The target is an acyl-CoA dehydrogenase family protein from Pseudonocardiaceae.

Target sequence: MDFTPSEASADLAALSRRILADKVTHDPHGTGGFDAPLWTALGQAGVLDAALPSSLGGGGFGLPEQCAVLTEIGRAVAAVPYLPSITMAASALAEFGTPELVDRWVLPVLRGERVLAVALSGFTATGGRLSGRAPSVAFGAFAHGFLVAAPDEVFLVDAAAPGVSANRRASYGAGRVPG

Starting minibinder sequence: MSKKEVIKDIEEIIKVLEKKAKESKGLKKLFEQYVKIFKALLKKYKSKNTDLAFIAVDHIKAIKDQVVN

Predicted complex (target, then binder):
């Protein structure tokens, strides 16, 4: 067990706090629920990749560092998808995905250029086909892709793929894995 | 959205994820990883130094509604 977790967490928190203080949008009507310029600024500063595994080029730190960033995001009331895109989706793709999926989906997220959302329920997979719906997906309206967990397998769904729709009030959209 | 409500939502998420990890044939490790994530968030929310009005509350609620529905 190797640590400098208090130093790394403090440094990452301080960097995140400085960017948030300078860049966060304080008008809730002005962002529509996603602060894209802030997301880009965090990516450009190295905040989004710092706590991820070294296999993604990150610092190799873990959950304490990610929790430090999440705390600063919450303190600033920042509308950015760190929990779904970094903590949940990027880390899962780093561990279980192919290099092609990481290059296509994770690296743009770490640069603050794209959003991934996660759906953990409401979908089934039969013969490689994914169907279902998840009406309460954090940042789903802004996501470029969805990491979708069926009971025994996971899919990465391009939001622009045929058969994928923005769900409003329980309308059904069938997802298909394009890659 | 009170501190108690967020803690309860995280606890419910953890229970569902633990059940999914137990029942899944192919995704046990993924769900266990997510259990670790939400347990770390729970510990943070129980800390006296956390301003809970602002930590990702809407994201926690959305995830809870998704996994418990």
């Amino acid at each position: 067990m190797d640590f400098t977790p208090s130093e790394a967490s403090a440094d990452l928190a301080a960097l995140s706090r400085r960017i948030l203080a300078d860049k966060v949008t304080h008008d809730p009507h002005g962002t529509g629920g996603f602060d894209a310029p802030l997301w880009t600024a965090l990516g450009q500063a190295g905040v989004l990749d710092a706590a991820l595994p070294s296999s993604l080029g990150g610092g190799g730190f873990g959950l304490p560092e990610q929790c430090a960033v999440l705390t600063e995001i919450g303190r600033a009331v920042a509308a950015v998808p760190y929990l779904p895109s970094i903590t949940m989706a990027a880390s899962a793709l780093a561990e279980f995905g192919t290099p092609e999926l990481v290059d296509r989906w994770v690296l743009p997220v770490l640069r603050g250029e794209r959003v991934l959302a996660v759906a953990l329920s409401g979908f089934t997979a039969t013969g490689g086909r994914l169907s279902g719906r998840a009406p309460s997906v954090a940042f789903g309206a802004f996501a470029h892709g969805f990491l979708v967990a069926a009971p025994d397998e996971v899919f990465l769904v391009d939001a622009a793929a045929p058969g994928v729709s923005a769900n409003r009030r329980a309308s059904y959209g069938a997802g298909r894995v394009p890659g | 959205m009170s501190k108690k409500e967020v803690i309860k939502d995280i606890e419910e998420i953890i229970k569902v994820l633990e059940k999914k990890a137990k029942e899944s044939k192919g995704l046990k490790k993924l769900f266990e990883q997510y259990v670790k994530i939400f347990k770390a968030l729970l510990k943070k929310y129980k800390s006296k130094n956390t301003d809970l009005a602002f930590i990702a509350v809407d994201h926690i609620k959305a995830i809870k509604d998704q996994v418990v529905n």

Nothing here is measured in a lab: every structure and every outcome is a computed prediction.

Q: The first mutant changes the binder's Leu27 to Gln, Leu41 to Gln and Ile55 to Arg. Leu27, in a loop, lies against the target's Ala149, Asp152 and Glu153; Leu41, in helix 2, against its Leu83; and Ile55, in another loop, against its Gly74. Would this be a gain or a loss for binding?

A: A predicted loss, so the starting design remains the current lead. Gln27 hydrogen-bonds to the target's backbone at Asp152 and Glu153, Gln41 only grazes its Leu70 and Leu83, and Arg55 reaches its Val77, Ala78 and Ala79. The binder's Lys20 and Ser24 lose their hydrogen bonds to the target. Trading nonpolar packing for polar groups may be costly, but no single substitution can be blamed.

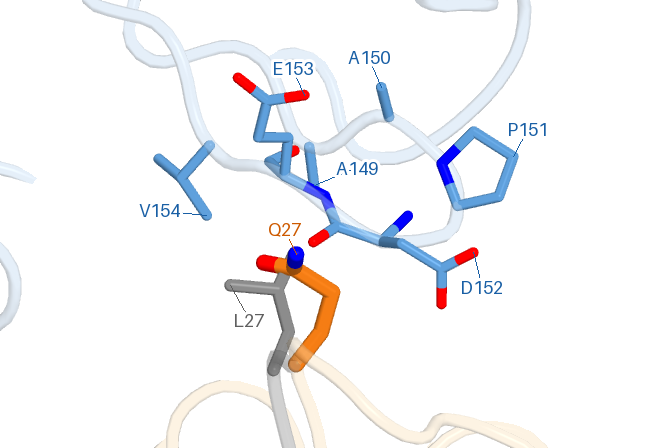
Leu27 to Gln beside target residues Ala149 to Val154, with the old side chain gray, the new one orange and the target's residues blue. Here and below, any dashes link polar atoms that lie close in one sampled model; the text follows the consensus of the predictions, so the two can differ.

Q: The binder's Leu30, in helix 2, rests on the target's Phe96. How does predicted affinity change with Leu30 to Arg?

A: It holds steady, and the substitution is not kept. Arg30 still touches the target's Phe96 and adds contact with Ala92, hydrogen bonds to Ser91 and a salt bridge with Glu95. However, the binder's Gln33 loses its own bond to Ser91, and its Lys29 leaves Phe96, so gains and losses may cancel.

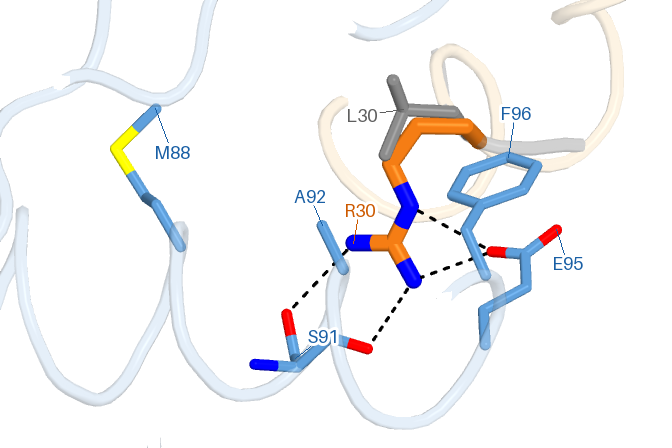
Leu30 to Arg, with the target's Ser91, Ala92, Glu95 and Phe96.

Q: In the loop before helix 3, the binder's Phe54 brushes the target's Gly74, and Ile55 sits against it. Would Phe54 to Tyr with Ile55 to Ala be a step backward?

A: No, the prediction is more like standing still. Tyr54 remains marginal, and Ala55 only skims the target's Ile73, Gly74 and Ala78. A new salt bridge between the binder's Asp51 and the target's Arg75 may offset the lost bulk. The current lead is unchanged.

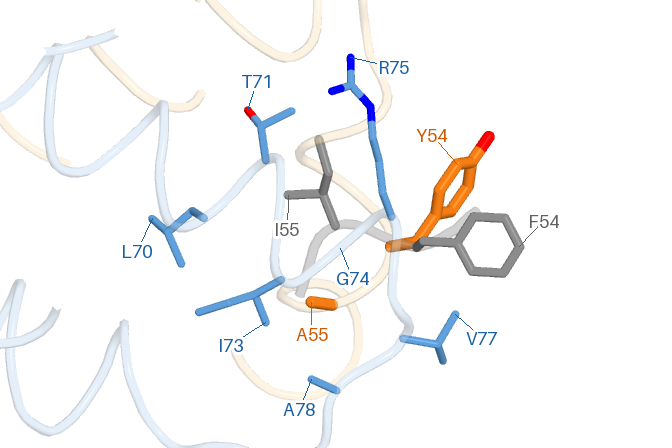
Ile55 to Ala and Phe54 to Tyr, near the target's Ile73, Gly74, Arg75 and Ala78.

Q: The binder's loop residue Lys25 hydrogen-bonds through its backbone to the target's Asp152. Would Lys25 to Leu be a gain or a loss?

A: Neither one, as modelled, and Lys25 stays. Leu25 makes the same bond, although the binder's Leu27 and Phe31 slip off the target's Ala149. A backbone bond needs no particular side chain, which probably explains the tolerance.

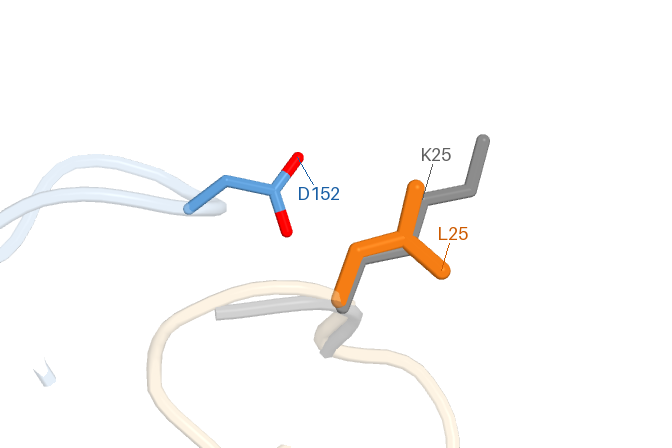
Lys25 to Leu, beside the target's Asp152.

Q: The binder's Asp65, in helix 3, is just within reach of the target's Ser136. What happens to predicted affinity with Asp65 to Glu?

A: It stays about level, so the substitution is dropped. The longer side chain hydrogen-bonds to the target's Ser136, but such a bond may do little more than replace one with water.

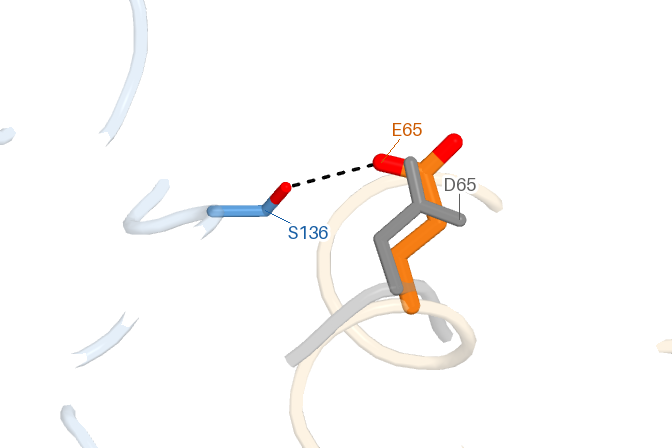
Asp65 to Glu, beside the target's Ser136.

Q: This mutant combines Gln33 to His, Ile55 to Pro and Ile63 to Met. The binder's Gln33, in helix 2, hydrogen-bonds to the target's Ser91, Ile55 contacts its Gly74, and Ile63, in helix 3, contacts its Leu83. Would this be a step backward?

A: No, a predicted step forward, and the mutant becomes the current lead. His33 keeps the bond and also lies against the target's Ser91, Ala92 and Phe96. Pro55 meets its Ile73 and Ala78, while Met63 reaches its Met88 and Leu120. Broader packing, a stiffer loop and methionine's flexible fit on a nonpolar patch could each contribute, but their shares cannot be separated.

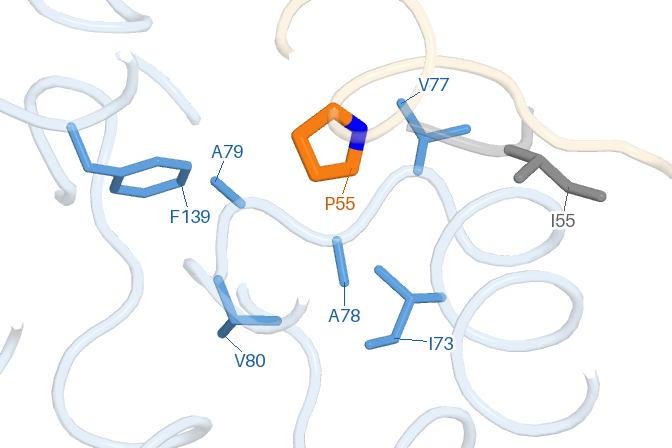
Ile55 to Pro, with the old binder laid onto the new pose, near the target's Ile73, Val77 and Ala78.

Q: The binder's Lys44, in helix 2, leans on the target's Cys67. Would Lys44 to Leu be a gain or a loss?

A: Neither is predicted, and Lys44 stays. Leu44 touches the same cysteine, suggesting that a short stretch of hydrocarbon is enough and the positive charge is dispensable.

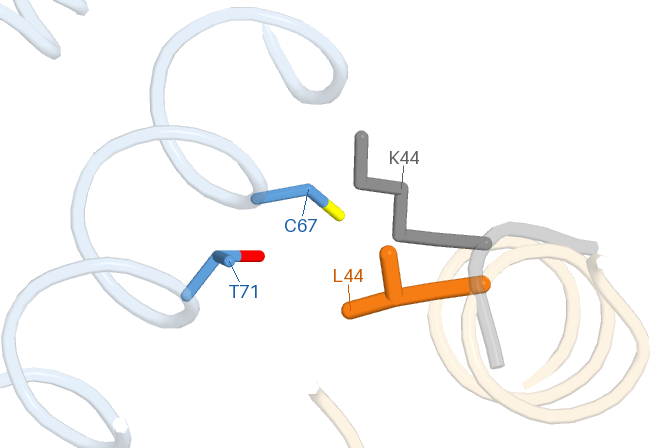
Lys44 to Leu, with the target's Cys67 and Thr71.

Q: The binder's Tyr34, in helix 2, covers the target's Met88 and Leu120 and hydrogen-bonds to the Met88 backbone, while Lys44 touches its Cys67. How does predicted affinity respond to Tyr34 to Glu with Lys44 to Glu?

A: It holds steady, and neither is kept. Both glutamates retain the packing partners, but position 34 loses its hydrogen bond, as does the binder's Lys20. The binder's Leu17 gains contact with the target's Leu120. The contacts do not really explain why a charge is tolerated on so nonpolar a patch.

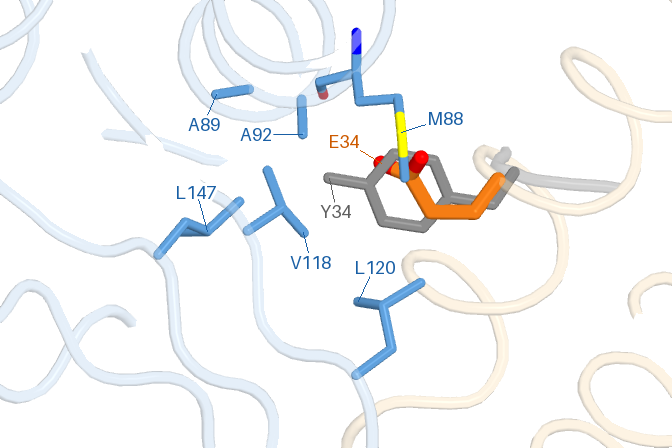
Tyr34 to Glu, with the target's Met88, Ala92 and Leu120.

Q: The binder's Lys29, in helix 2, touches the target's Phe96. His33 contacts the target's Ser91, Ala92 and Phe96 and hydrogen-bonds to the serine. Would Lys29 to Arg with His33 to Phe be a step backward?

A: No, the modelled binding barely moves, and the current lead stands. Arg29 stays on the target's Phe96. Phe33 gives up the hydrogen bond but keeps the packing and extends it to the target's Glu95. That bond therefore seems replaceable.

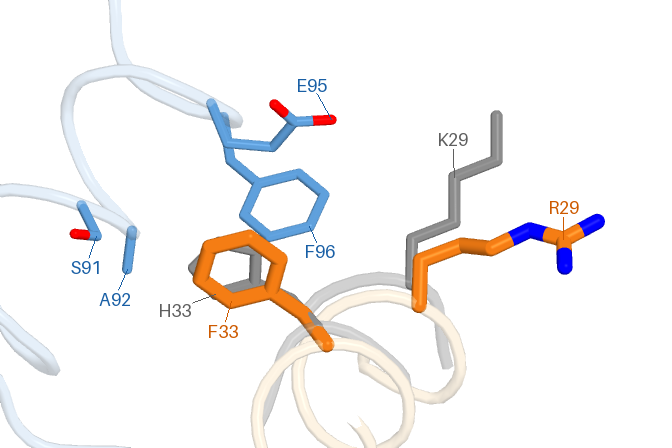
His33 to Phe and Lys29 to Arg, with the target's Ser91, Ala92, Glu95 and Phe96.

Q: The binder's loop residue Leu52 lies against the target's Leu70. Would Leu52 to Asp be a gain or a loss?

A: Neither one in the prediction, so Leu52 stays. Asp52 leaves the target's Leu70 and forms a salt bridge with its Arg75, apparently an even exchange of nonpolar contact for charge pairing.

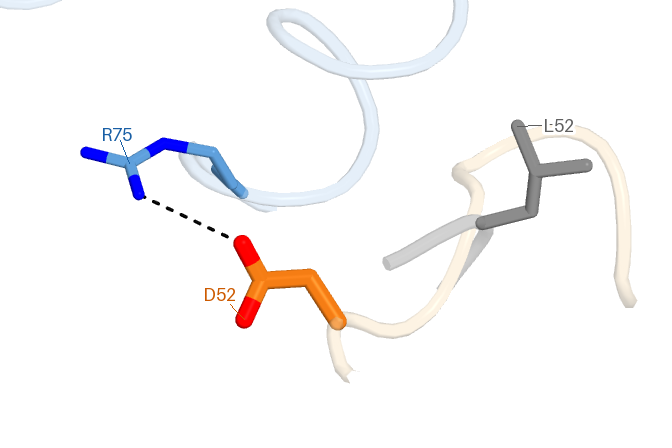
Leu52 to Asp, with the old binder laid onto the new pose, beside the target's Arg75.

Q: In the same loop, the binder's Ala53 grazes the target's Gly74 and Phe54 rests on its Val77; in helix 3, Ala62 meets its Ser136. What do Ala53 to His, Phe54 to Gln and Ala62 to Val together do to predicted affinity?

A: It falls, and the mutant is set aside. His53 contacts the target's Gly74 and Arg75, Gln54 hardly reaches Gly74, and Val62 spreads over Ser136, Val137 and Ala138. Added contacts need not mean a better fit. Losing the aromatic ring may hurt, or the branched valine may suit this helical site poorly.

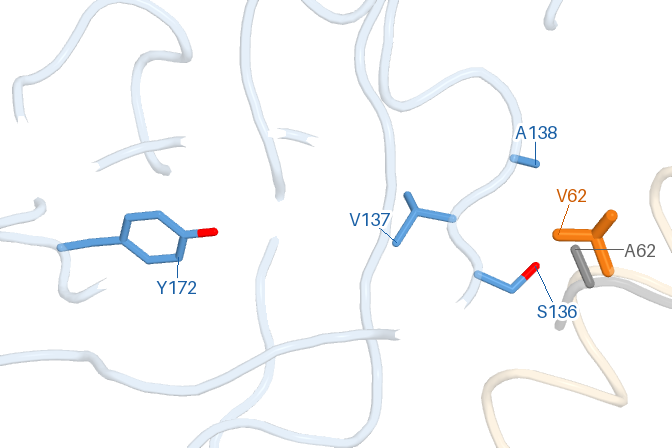
Ala62 to Val, with the target's Ser136, Val137 and Ala138.

Q: The binder's Tyr34 bonds to the backbone of the target's Met88 and packs against Met88 and Leu120, while Pro55 contacts its Ile73 and Ala78. Would Tyr34 to Phe with Pro55 to Leu be a step backward?

A: No, predicted binding stays about where it is, and neither is kept. Phe34 loses the hydrogen bond but adds the target's Ala92 to its packing, and Leu55 finds no consistent partner. Neither the hydroxyl nor the proline appears essential, though the two effects could mask each other.

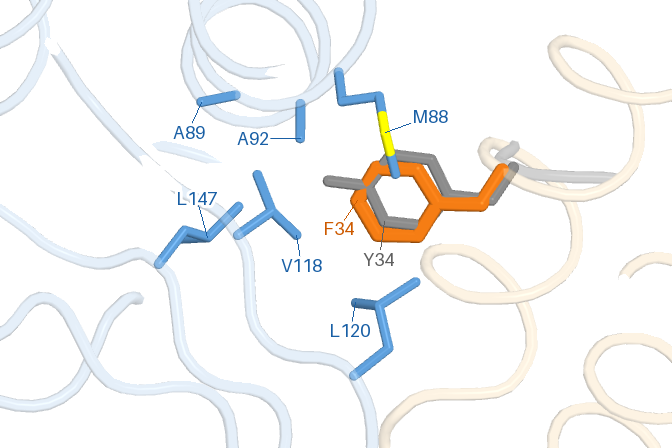
Tyr34 to Phe, with the target's Met88, Ala92 and Leu120.

Q: The binder's Lys20, in helix 1, hydrogen-bonds to the backbone of the target's Leu120, and Ala62 sits against its Ser136. Would Lys20 to Leu with Ala62 to Glu be a gain or a loss?

A: A predicted loss, leaving the current lead in place. Leu20 makes no lasting contact, Glu62 only skims the target's Ser136 and Ala138, and the binder's Met63 leaves the target's Leu120. The Lys20 bond also vanished in the double glutamate mutant without evident cost, so suspicion leans toward position 62, where a second larger residue now accompanies a decline. Neither substitution is tested alone.

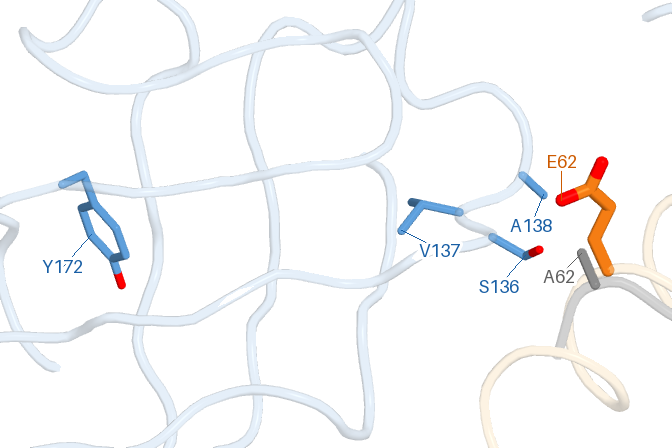
Ala62 to Glu, with the target's Ser136, Val137 and Ala138.

Q: The binder's loop residue Thr50 brushes the target's Thr71, and His59, in helix 3, contacts its Leu83, Pro84, Ala138 and Phe139. How does predicted affinity change with Thr50 to Ala and His59 to Glu?

A: It rises, and this mutant becomes the current lead. Ala50 has no regular contact, and Glu59 keeps only the target's Ala138 and Phe139. The contacts do not explain the gain. Glutamate may favor the helix or fit more easily than a ring, but Ala50 could equally be responsible.

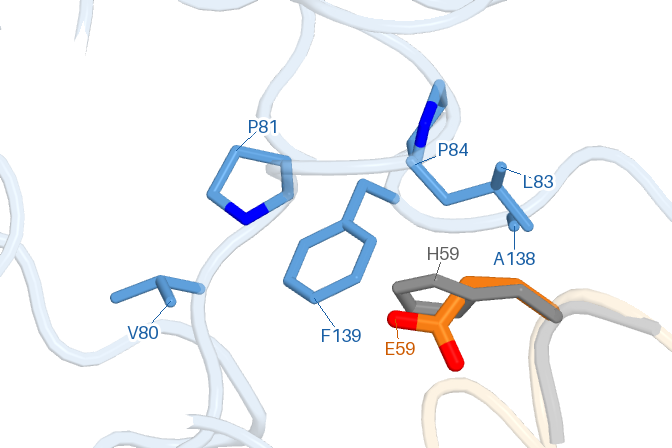
His59 to Glu, with the target's Leu83, Pro84, Ala138 and Phe139.

Q: The binder's Ile37, in helix 2, rests on the target's Leu63 and Thr87. Would Ile37 to Thr be a step backward?

A: No, it is predicted to make little difference, and Ile37 stays. Thr37 loses the target's Thr87 but holds its Leu63. Threonine is branched like isoleucine and may preserve enough of the shape.

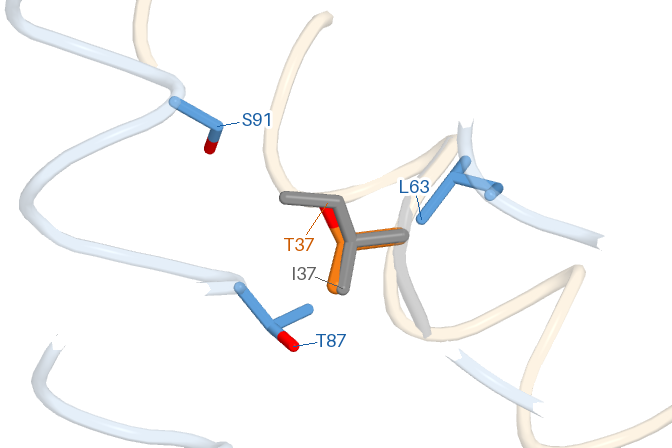
Ile37 to Thr, with the target's Leu63, Thr87 and Ser91.

Q: The binder's Lys25 makes a backbone bond to the target's Asp152, Leu30 touches its Phe96 and Val154, and Glu59 touches its Ala138 and Phe139. Would Lys25 to Arg, Leu30 to Met and Glu59 to Tyr together be a gain or a loss?

A: A loss, by prediction, and none is carried forward. Arg25 and Met30 keep the same partners. Tyr59 leaves the target's Phe139 and lies across its Leu83, Pro84, Met88 and Ala138, while the binder's Pro55 loses contact with the target's Thr71. A bulky ring at 59 may shift the neighboring loop, though this mutant does not isolate it.

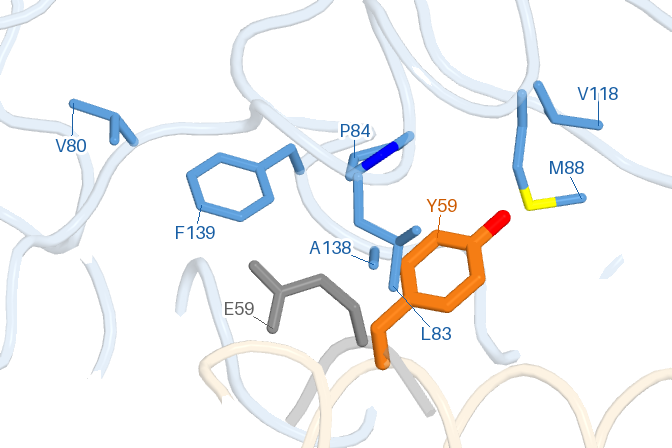
Glu59 to Tyr, with the target's Leu83, Pro84, Met88, Ala138 and Phe139.

Q: The binder's His33 hydrogen-bonds to the target's Ser91 and lies against Ser91, Ala92 and Phe96. What does His33 to Lys do to predicted affinity?

A: It rises, making this the current lead. Lys33 gives up the hydrogen bond and the target's Phe96, but keeps its Ser91 and Ala92 and forms a salt bridge with its Glu95. The binder's Ile37 also reaches the target's Met88. The charge pair is the likely benefit, since Phe33 touched Glu95 without a gain. Placement seems to matter too, as the same pairing from Arg30 brought no net improvement.

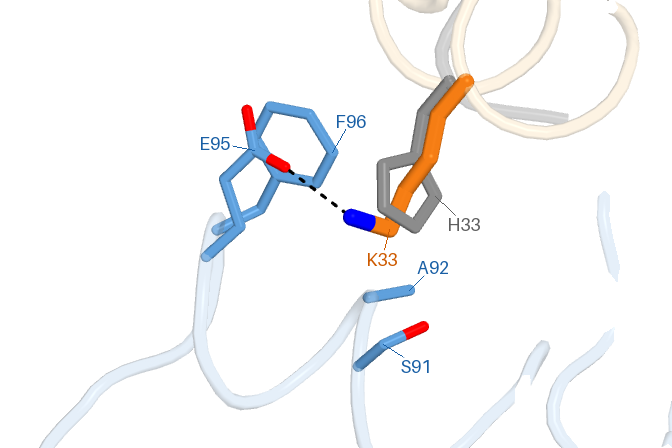
His33 to Lys, with the target's Ser91, Ala92, Glu95 and Phe96.

Q: The binder's Tyr34 still covers the target's Met88 and Leu120, bonding to the Met88 backbone, and Val67, in helix 3, touches its Ser121. Would Tyr34 to Phe with Val67 to Leu be a step backward?

A: No, the prediction is again a standstill, and neither is kept. Phe34 once more trades the hydrogen bond for contact with the target's Ala92, and Leu67 shifts onto its Leu120. Packing seems able to stand in for the hydroxyl.

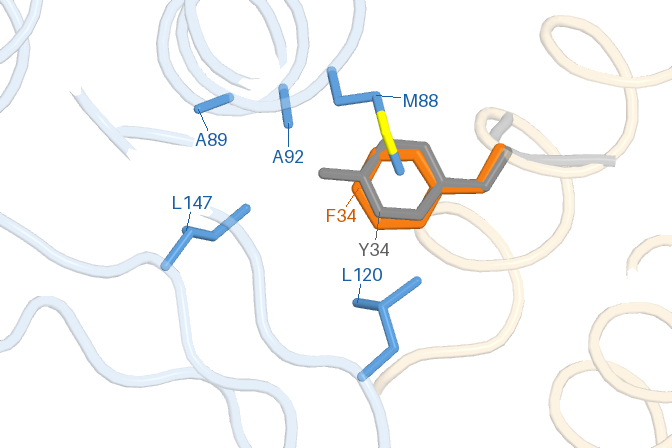
Tyr34 to Phe, with the target's Met88, Ala89, Ala92 and Leu120.

The best design overall carries Gln33 to Lys, Thr50 to Ala, Ile55 to Pro, His59 to Glu and Ile63 to Met. It is predicted to bind far better than the starting design, and its interface is modelled with confidence.

Final sequence: MSKKEVIKDIEEIIKVLEKKAKESKGLKKLFEKYVKIFKALLKKYKSKNADLAFPAVDEIKAMKDQVVN

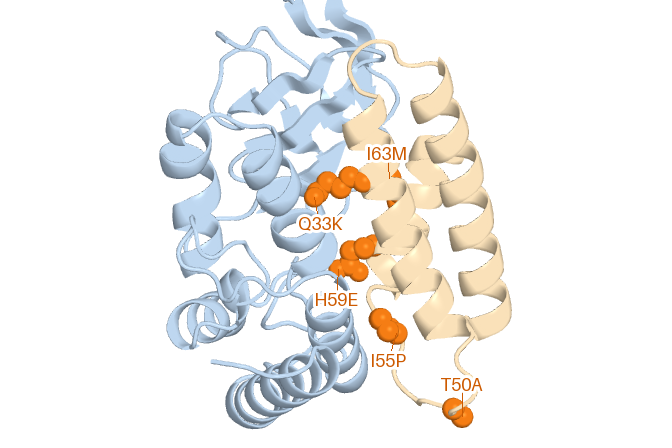
The whole final complex, with the target pale blue, the binder pale orange and the side chains that differ from the start as orange spheres.

The predictions favor a binder that covers the target's nonpolar surface at Leu63, Leu83, Met88 and Leu120, here using Tyr34, Ile37, Phe38, Leu41 and Met63. Some variation is tolerated, notably at binder positions 34 and 37. Nearby, the binder's Leu27, Leu30 and Phe31 cover the target's Ala149, Val154 and Phe96. Polar contacts surround this packing: the binder's Lys20 and Gln66 bond to the target's backbone at Leu120, its Ser24 and Lys25 engage Asp152, and its Asp51 pairs with Arg75.

The clearest single preference is for lysine at binder position 33, where a long, positive side chain can reach the target's Glu95. Ala50, Pro55, Glu59 and Met63 are favored only as parts of combinations, with Glu59 finally lying against the target's Leu83, Pro84, Ala138 and Phe139. The predictions lean against enlarging the binder's Ala62, placing tyrosine at 59, or making 27, 41 and 55 polar together, although each warning comes from mutants with several substitutions. An extra hydrogen bond or salt bridge often leaves predicted affinity unchanged, particularly when it displaces an existing contact.